# Designing a nanobody against a Chitinophaga thioredoxin domain-containing protein

The target is a thioredoxin domain-containing protein from Chitinophaga.

Target sequence: MRRWMFLLMCLPSLLKAQTNTNTNTNTPPYKQYSIISPAPLTLYDGHTFSKNDLPRNKPVIVFLFSVECDHCAHMTEEIIKNIGQFKNATLLMVTPFKLDRMKAWYDEYHIGNYPNIIMAAEPTRQIVYYYDLKNFPGVYIYDKKHKLVADYEGTVKLETLLKHL

Starting nanobody, numbered sequentially rather than by an antibody scheme: QVQLVESGGGLVQAEGSLRLSCLVSGDISNYFAIGWYRQAPGKQREFVARIIGSSITEYADSVRGRFTISKDNSKKTLYLQMGSLQPEDTAVYYCRLYDDDDYWGQGTQVTVSS

The predicted pose of the binder on its target:
């Protein structure tokens, strides 16, 4: 069920009273639908990947990052250093930068060594709008049924992420 | 418990070819990632190639265009076709299956002589 409603026509006095009921459309799509972004993603070799390609019955951590963000780099390093603690989850790391910039990050961090990490580019920025991301990194945690259970923007401690797994 | 057995390694001259096989004791059609890794003497193990889901492939930059990963679900076998081999490709090659569990083979030696 939607947790808000559109205002109906023909209620001028209600508009004047500022009771634009909390039915507004300000809820970001990711909270409204509670599903992983449906945006098509581009993997290292140009293959299209989508949420339907993710392992079933595993939690997913969506890590939306900028290749120019120091906090994103630090979080990536901490995840890799502690990758064994994430073995029961899929880490979907997505950047809205161009594929060649994503490839540079992939190579720098040796992402192929970590089978539970999927790194992708989404240069059309649909994923940024889906999550209404204001500040990198964005972190969105999904349970094994791929329903949203937590979301964070900016630096978050790994202990906080792990408690959802 | 799944077991993985690599074969097809050996000694080959530079510019030569080899085909590695990894026979799996169980079904391979539903694993999230299946792939090949390698470790040269004195070096860390490194990614070579993987299949994600049913058919999506990724390659390390050092092997792209020279190596081809494939699988045959009915034969429960993962393959690595290696072409244009160079001495730098000398390593023990391991197959890996990943999903809820993480399985490794024991490896097969590939030696490329100049």
């Amino acid at each position: 069920m939607r947790r808000w409603m559109f205002l109906l026509m023909c209620l001028p006095s209600l508009l004047k009273a500022q009771t634009n009921t909390n039915t507004n459309t300000n809820t970001p799509p990711y909270k409204q639908y509670s599903i992983i972004s449906p945006a098509p993603l581009t993997l290292y070799d140009g293959h299209t990947f989508s949420k339907n390609d993710l392992p079933r019955n595993k939690p997913v951590i969506v890590f939306l990052f900028s290749v120019e963000c120091d906090h994103c780099a630090h979080m990536t390093e901490e995840i890799i250093k502690n990758i064994g603690q994430f073995k029961n989850a899929t880490l979907l790391m997505v950047t809205p930068f161009k594929l060649d910039r994503m490839k540079a990050w992939y190579d720098e961090y040796h992402i192929g060594n970590y089978p539970n990490i999927i790194m992708a580019a989404e240069p059309t920025r649909q994923i940024v709008y889906y999550y209404d991301l204001k500040n990198f990194p964005g972190v969105y945690i999904y349970d094994k049924k791929h329903k949203l259970v937590a979301d964070y923007e900016g630096t978050v401690k790994l202990e906080t992420l792990l408690k959802h797994l | 418990q799944v077991q993985l057995v690599e074969s097809g390694g050996g000694l080959v001259q530079a510019e030569g070819s080899l085909r590695l096989s990894c026979l799996v004791s169980g079904d391979i059609s539903n694993y999230f990632a299946i792939g090949w890794y390698r470790q040269a003497p004195g070096k860390q193990r490194e990614f070579v190639a993987r299949i994600i889901g049913s058919s999506i492939t990724e390659y390390a930059d050092s092997v792209r265009g020279r190596f081809t990963i494939s699988k045959d679900n009915s034969k429960k076998t993962l393959y690595l076709q290696m072409g244009s081999l160079q001495p730098e490709d000398t390593a023990v090659y391991y197959c890996r299956l990943y999903d809820d569990d993480d399985y490794w083979g024991q490896g097969t030696q590939v030696t490329v002589s100049s």

All structures and binding outcomes here are computational estimates, and none has been measured.

## R50M+E58S

Is R50M+E58S worth making in the starting binder?

Probably not; binding is predicted to fall sharply. In the binder's CDR2, R50 hydrogen-bonds to the backbone of target I117, while E58 lies against target Y106 and hydrogen-bonds to it. With both replaced, the binder cannot be placed reliably on the target. Losing these polar links is a plausible cause, though this design cannot apportion the blame.

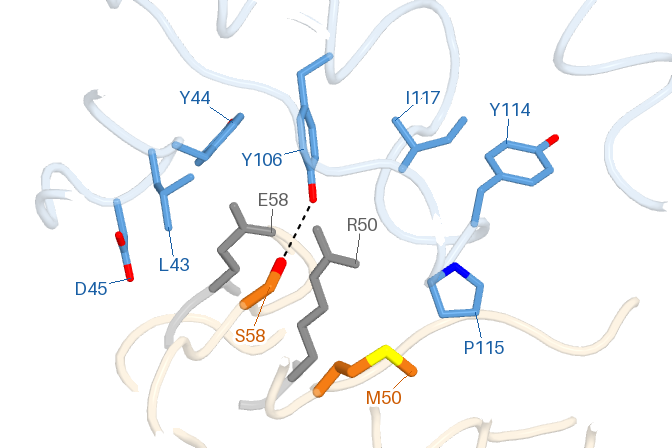
R50M+E58S near target Y106, Y114 and I117, with old side chains in gray, new ones in orange and target residues in blue. The close-ups each come from a single predicted structure, whose polar contacts are dashed; some don't hold up in repeat predictions, and the text doesn't count them.

## I34M

Should I34M be considered a downgrade from the starting design?

No, it is a predicted upgrade, and it becomes the current lead. Neither isoleucine nor methionine at this CDR1 position keeps in touch with the target, so the contacts do not explain the gain. This residue usually faces a nanobody's core, which makes an indirect effect on the loops possible.

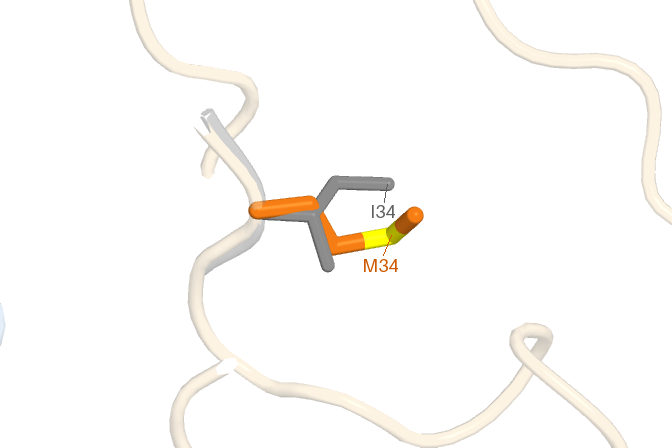
I34M on the binder, with no target residue near enough to be drawn.

## E58L

Is complex formation favored or disfavored by adding E58L?

It is predicted to be disfavored, so glutamate stays. Leucine rests against target L43 and D45 but gives up target Y106, to which its side chain cannot hydrogen-bond. Binder R50 also trades its bonds to the backbone of target Y114 and I117 for a bond to G112 and contact with P115, while binder Y37 loses its own bond to target G112. This suggests that E58 helps organize a wider polar network.

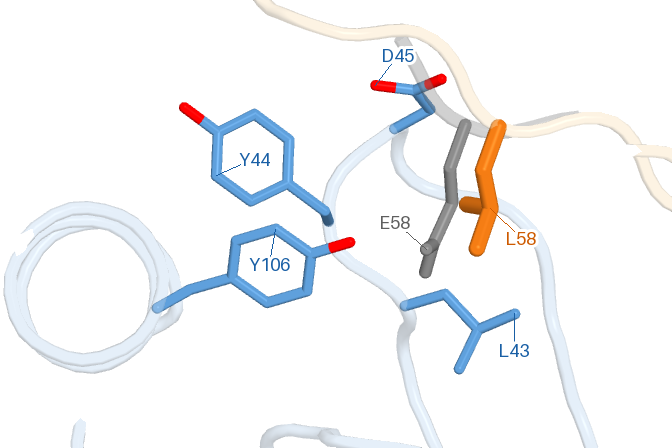
E58L beside target L43, Y44, D45 and Y106.

## F32P+I52T

Does F32P+I52T strengthen the binder's hold on the target?

No, predicted binding becomes much weaker. In the current lead, binder F32 covers target P55 and I118, and binder I52 meets I118 too. The new design has no dependable bound arrangement. Both replacements remove nonpolar surface from this hydrophobic patch, and proline may also distort CDR1, but their effects cannot be separated here.

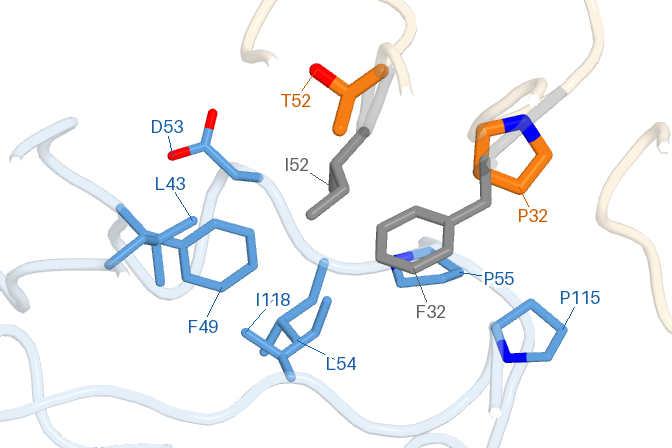
F32P+I52T laid onto the earlier design's pose, near target F49, L54, P55 and I118.

## E58S

How would E58S alone change the interaction?

It is expected to weaken it greatly. Binder E58 both touches and hydrogen-bonds to target Y106, whereas serine yields no convincing complex. Leucine cost less at this position, so reach may matter as well as polarity: serine can hydrogen-bond, but is probably too short to span the gap.

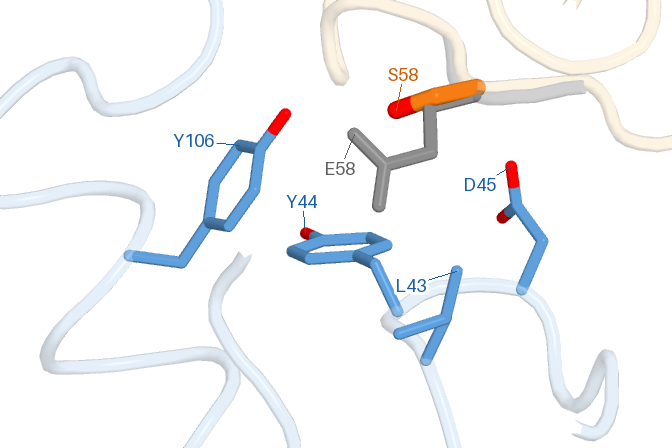
E58S laid onto the earlier design's pose, beside target L43, Y44, D45 and Y106.

## R50F

Is R50F a worthwhile replacement?

Probably not; a large drop in binding is predicted. In the current lead, binder R50 hydrogen-bonds to the backbone of target Y114 and I117. With phenylalanine, the binder's placement becomes uncertain. Backbone carbonyls suit arginine's hydrogen-bond donors, and an aromatic ring of similar bulk apparently cannot stand in for them.

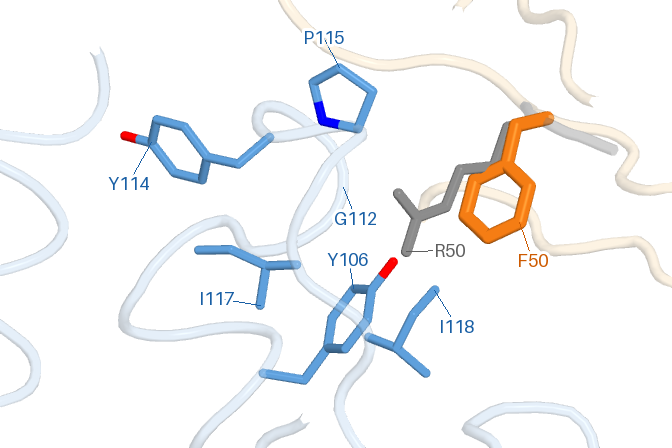
R50F laid onto the earlier design's pose, near target G112, Y114, P115 and I117.

## N30D+T57P+D101G

Is N30D+T57P+D101G a step down from the current lead?

No, it is a predicted step up, and all three replacements join I34M in the current lead. Binder T57 hydrogen-bonds to target H47, whereas P57 sets its ring against that histidine. Nearby, binder I52 gains contact with target L43 and F49, and binder I56 with L43. Binder positions 30 and 101 make no lasting contact before or after. A snugger CDR2 may explain the gain, but no single replacement can be credited.

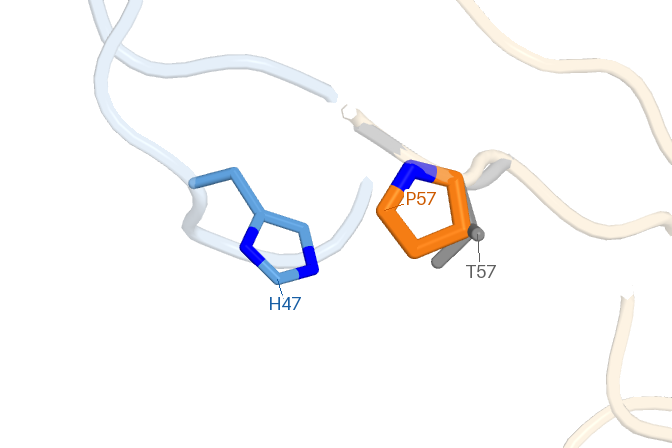
T57P beside target H47.

## P57Y+E58G

Does P57Y+E58G favor or disfavor the complex?

It strongly disfavors the modelled complex. Binder Y57 only grazes target L43 and D45, in place of proline's contact with H47, and glycine has no side chain to engage target Y106. The binder shifts: its I52 moves from target L43 and F49 to P55, and its F47 loses a backbone hydrogen bond to target N113. The loss agrees with the earlier E58 designs, though tyrosine may contribute.

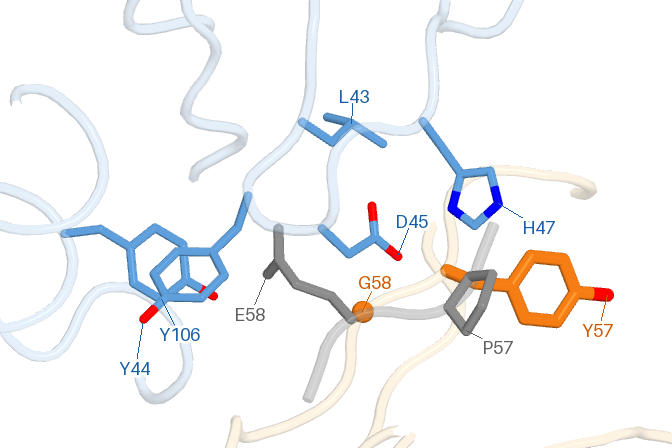
P57Y+E58G near target L43, D45, H47 and Y106.

## Y98F+D100L

Does Y98F+D100L tighten the binder's grip?

No, the computed grip is far weaker. In CDR3, binder Y98 lies against target P115 and N116 and hydrogen-bonds to the backbone of K87. Phenylalanine touches the same residues but lacks the hydroxyl for that bond. Binder position 100 stays marginal, brushing target K58 as aspartate and N88 as leucine. The missing hydroxyl is the likelier cause, although this pair does not isolate it.

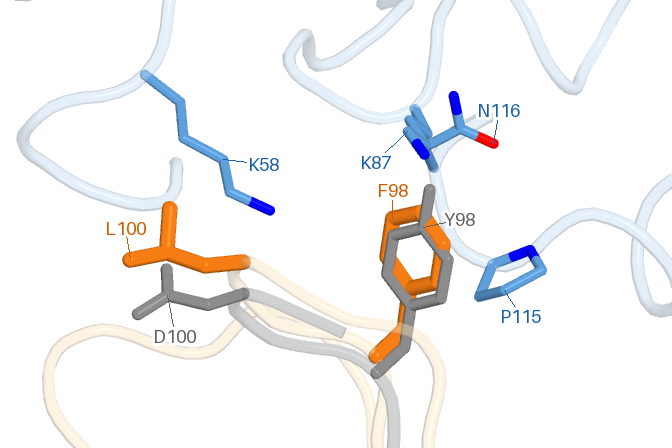
Y98F+D100L near target K58, K87, P115 and N116.

## I52L+Y59H

What would I52L+Y59H do to the interaction?

It is predicted to strengthen it, and both replacements enter the current lead. Binder H59 keeps tyrosine's backbone hydrogen bond to target D45 and adds one from its side chain, a suitable donor for a carboxylate. Binder L52 retains target I118 but gives up L43 and F49. Elsewhere, binder E58 picks up target L43, while binder R64 leaves target Y44 and approaches the similarly charged K103. The added bond may outweigh these costs, but neither replacement is tested alone.

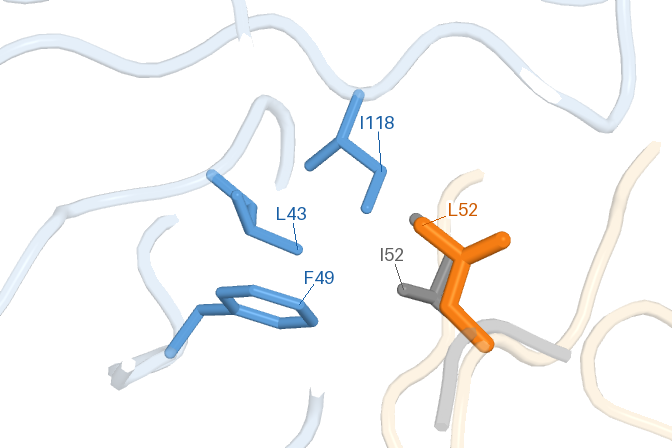
I52L beside target L43, F49 and I118.

## P57H

Would P57H be worth adding?

Probably not; binding is predicted to fall. Binder P57 sits against target H47, whereas histidine only skims H47 and D45. Binder F47 gains contact with target Y106, but binder F32 loses target F49 and L54, and binder E58 loses target L43. Compact, rigid proline may hold CDR2 in a shape that seats the surrounding residues well.

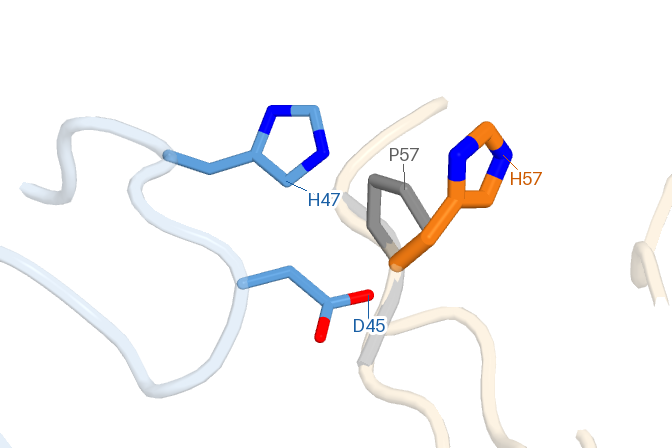
P57H beside target D45 and H47.

## L52R

Does L52R count as a downgrade from the current lead?

Yes, a large predicted downgrade. Binder L52 makes nonpolar contact with target I118, whereas arginine hydrogen-bonds to the backbone of target P115 and I117. Binder R50 also gains a bond to target G112. However, binder F32 parts from target F49 and L54, and binder A33 from target P115. Extra hydrogen bonds apparently do not repay the cost of putting a long, charged side chain into a hydrophobic patch.

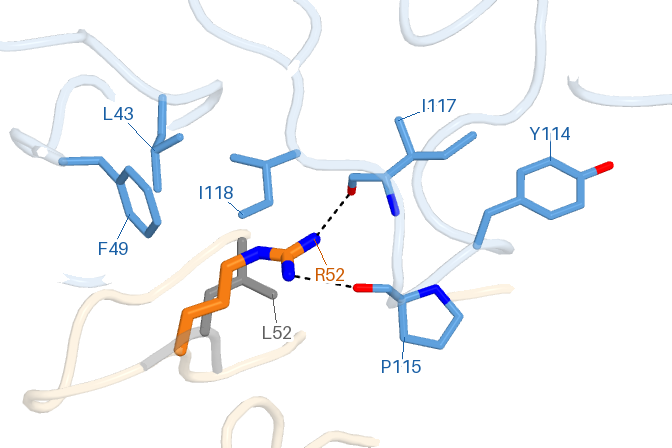
L52R near target F49, P115, I117 and I118.

## Y98Q

Is binding to the target favored or disfavored by Y98Q?

It is heavily disfavored in the prediction. Binder Q98 still touches target P115, but loses tyrosine's contact with N116 and its hydrogen bond to the K87 backbone. Phenylalanine lost that bond too, so the site seems to need both a broad ring and a hydroxyl at its tip.

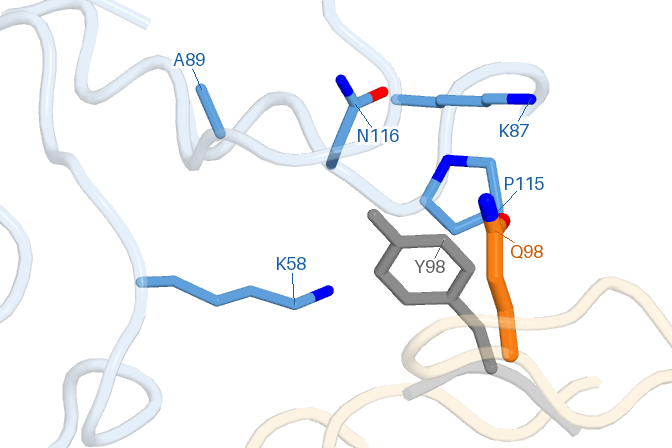
Y98Q near target K87, P115 and N116.

## F32H+L52F+E58Y

Does F32H+L52F+E58Y help the binder hold on?

No, its hold is expected to be much weaker. In the current lead, binder F32 covers target F49, L54, P55 and I118, binder L52 meets target I118, and binder E58 lies along target L43, Y44 and Y106 while bonding to the last. No trustworthy complex emerges after the replacements. Added polarity at 32, crowding at 52 and the lost glutamate could each play a part.

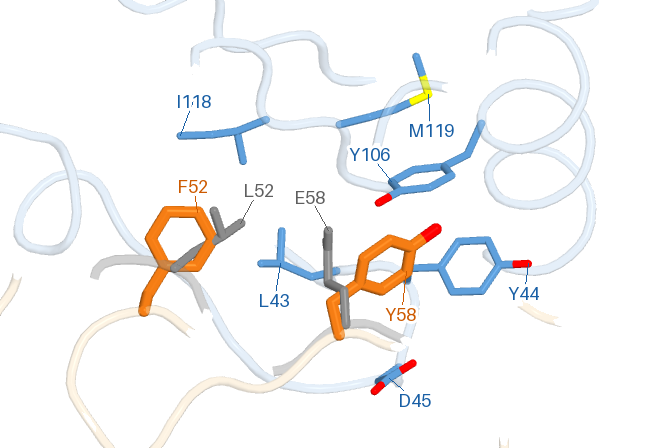
L52F+E58Y laid onto the earlier design's pose, near target L43, Y106, I118 and M119.

## R50Y+E58D

How would R50Y+E58D affect the interaction?

It would greatly weaken the predicted interaction. Binder R50 and E58 normally bond to the target's Y114 and I117 backbone and to Y106, respectively, and without them the binding geometry is unresolved. Aspartate keeps the charge but is shorter, and tyrosine lacks arginine's array of donors. Either could be responsible, since both positions are sensitive on their own.

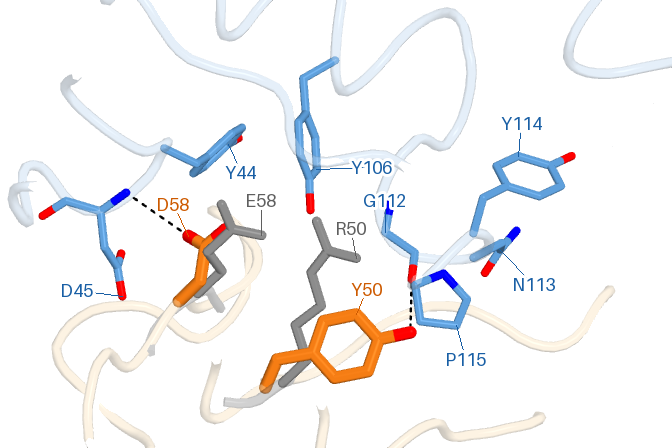
R50Y+E58D near target Y44, Y106, G112 and Y114.

## F32E+I56Y+H59K

Is F32E+I56Y+H59K worth adopting?

Probably not; predicted binding declines, and the current lead stands. Binder E32 keeps target P55 and forms a salt bridge with K58, but gives up F49, L54 and I118. Binder Y56 retains isoleucine's contacts with target F49 and D53, adds L43 and H47, and hydrogen-bonds to D53. Binder K59 loses histidine's bonds to target D45 and merely brushes it and Y44.

Binder E58 also loses target L43, and binder D61 nears another acid, target D107. The losses appear to outweigh the new contacts, though each replacement's own effect is unknown.

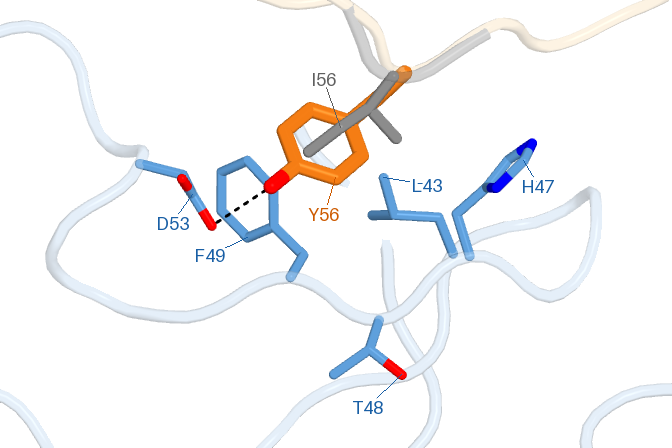
I56Y near target L43, H47, F49 and D53.

## The final design

The best design overall is N30D+I34M+I52L+T57P+Y59H+D101G. It is predicted to bind far better than the starting nanobody, with a confidently modelled interface.

Final sequence: QVQLVESGGGLVQAEGSLRLSCLVSGDISDYFAMGWYRQAPGKQREFVARILGSSIPEHADSVRGRFTISKDNSKKTLYLQMGSLQPEDTAVYYCRLYDDGDYWGQGTQVTVSS

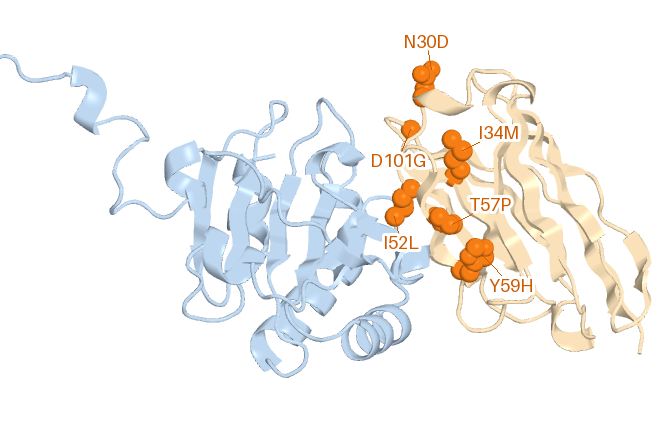
The whole final complex, with the target in pale blue, the binder in pale orange and side chains that differ from the start as orange spheres.

## What this target wants from a binder

The predictions favor keeping three binder residues that combine reach with hydrogen bonding: R50 for the backbone of target Y114 and I117, E58 for target Y106, and Y98 for target K87, P115 and N116. A single replacement at each can cause a large predicted loss.

They also favor nonpolar cover around target F49, L54, P55 and I118, supplied by binder F32 and by leucine or isoleucine at 52. Proline at binder 57 suits target H47, and histidine at 59 suits target D45, although both arrived alongside other replacements. Binder M34 helps without direct contact. The binder's framework residues Y37, F47 and R64 engage target G112, N113 and D45, but are never varied.

The predictions argue against shortening binder E58 or making it nonpolar, exchanging R50 for an aromatic, removing the hydrogen bond from Y98, placing a larger ring at 57, or bringing charge into the hydrophobic patch. Here, new hydrogen bonds and salt bridges do not appear to make up for disturbing the nonpolar contacts of binder F32.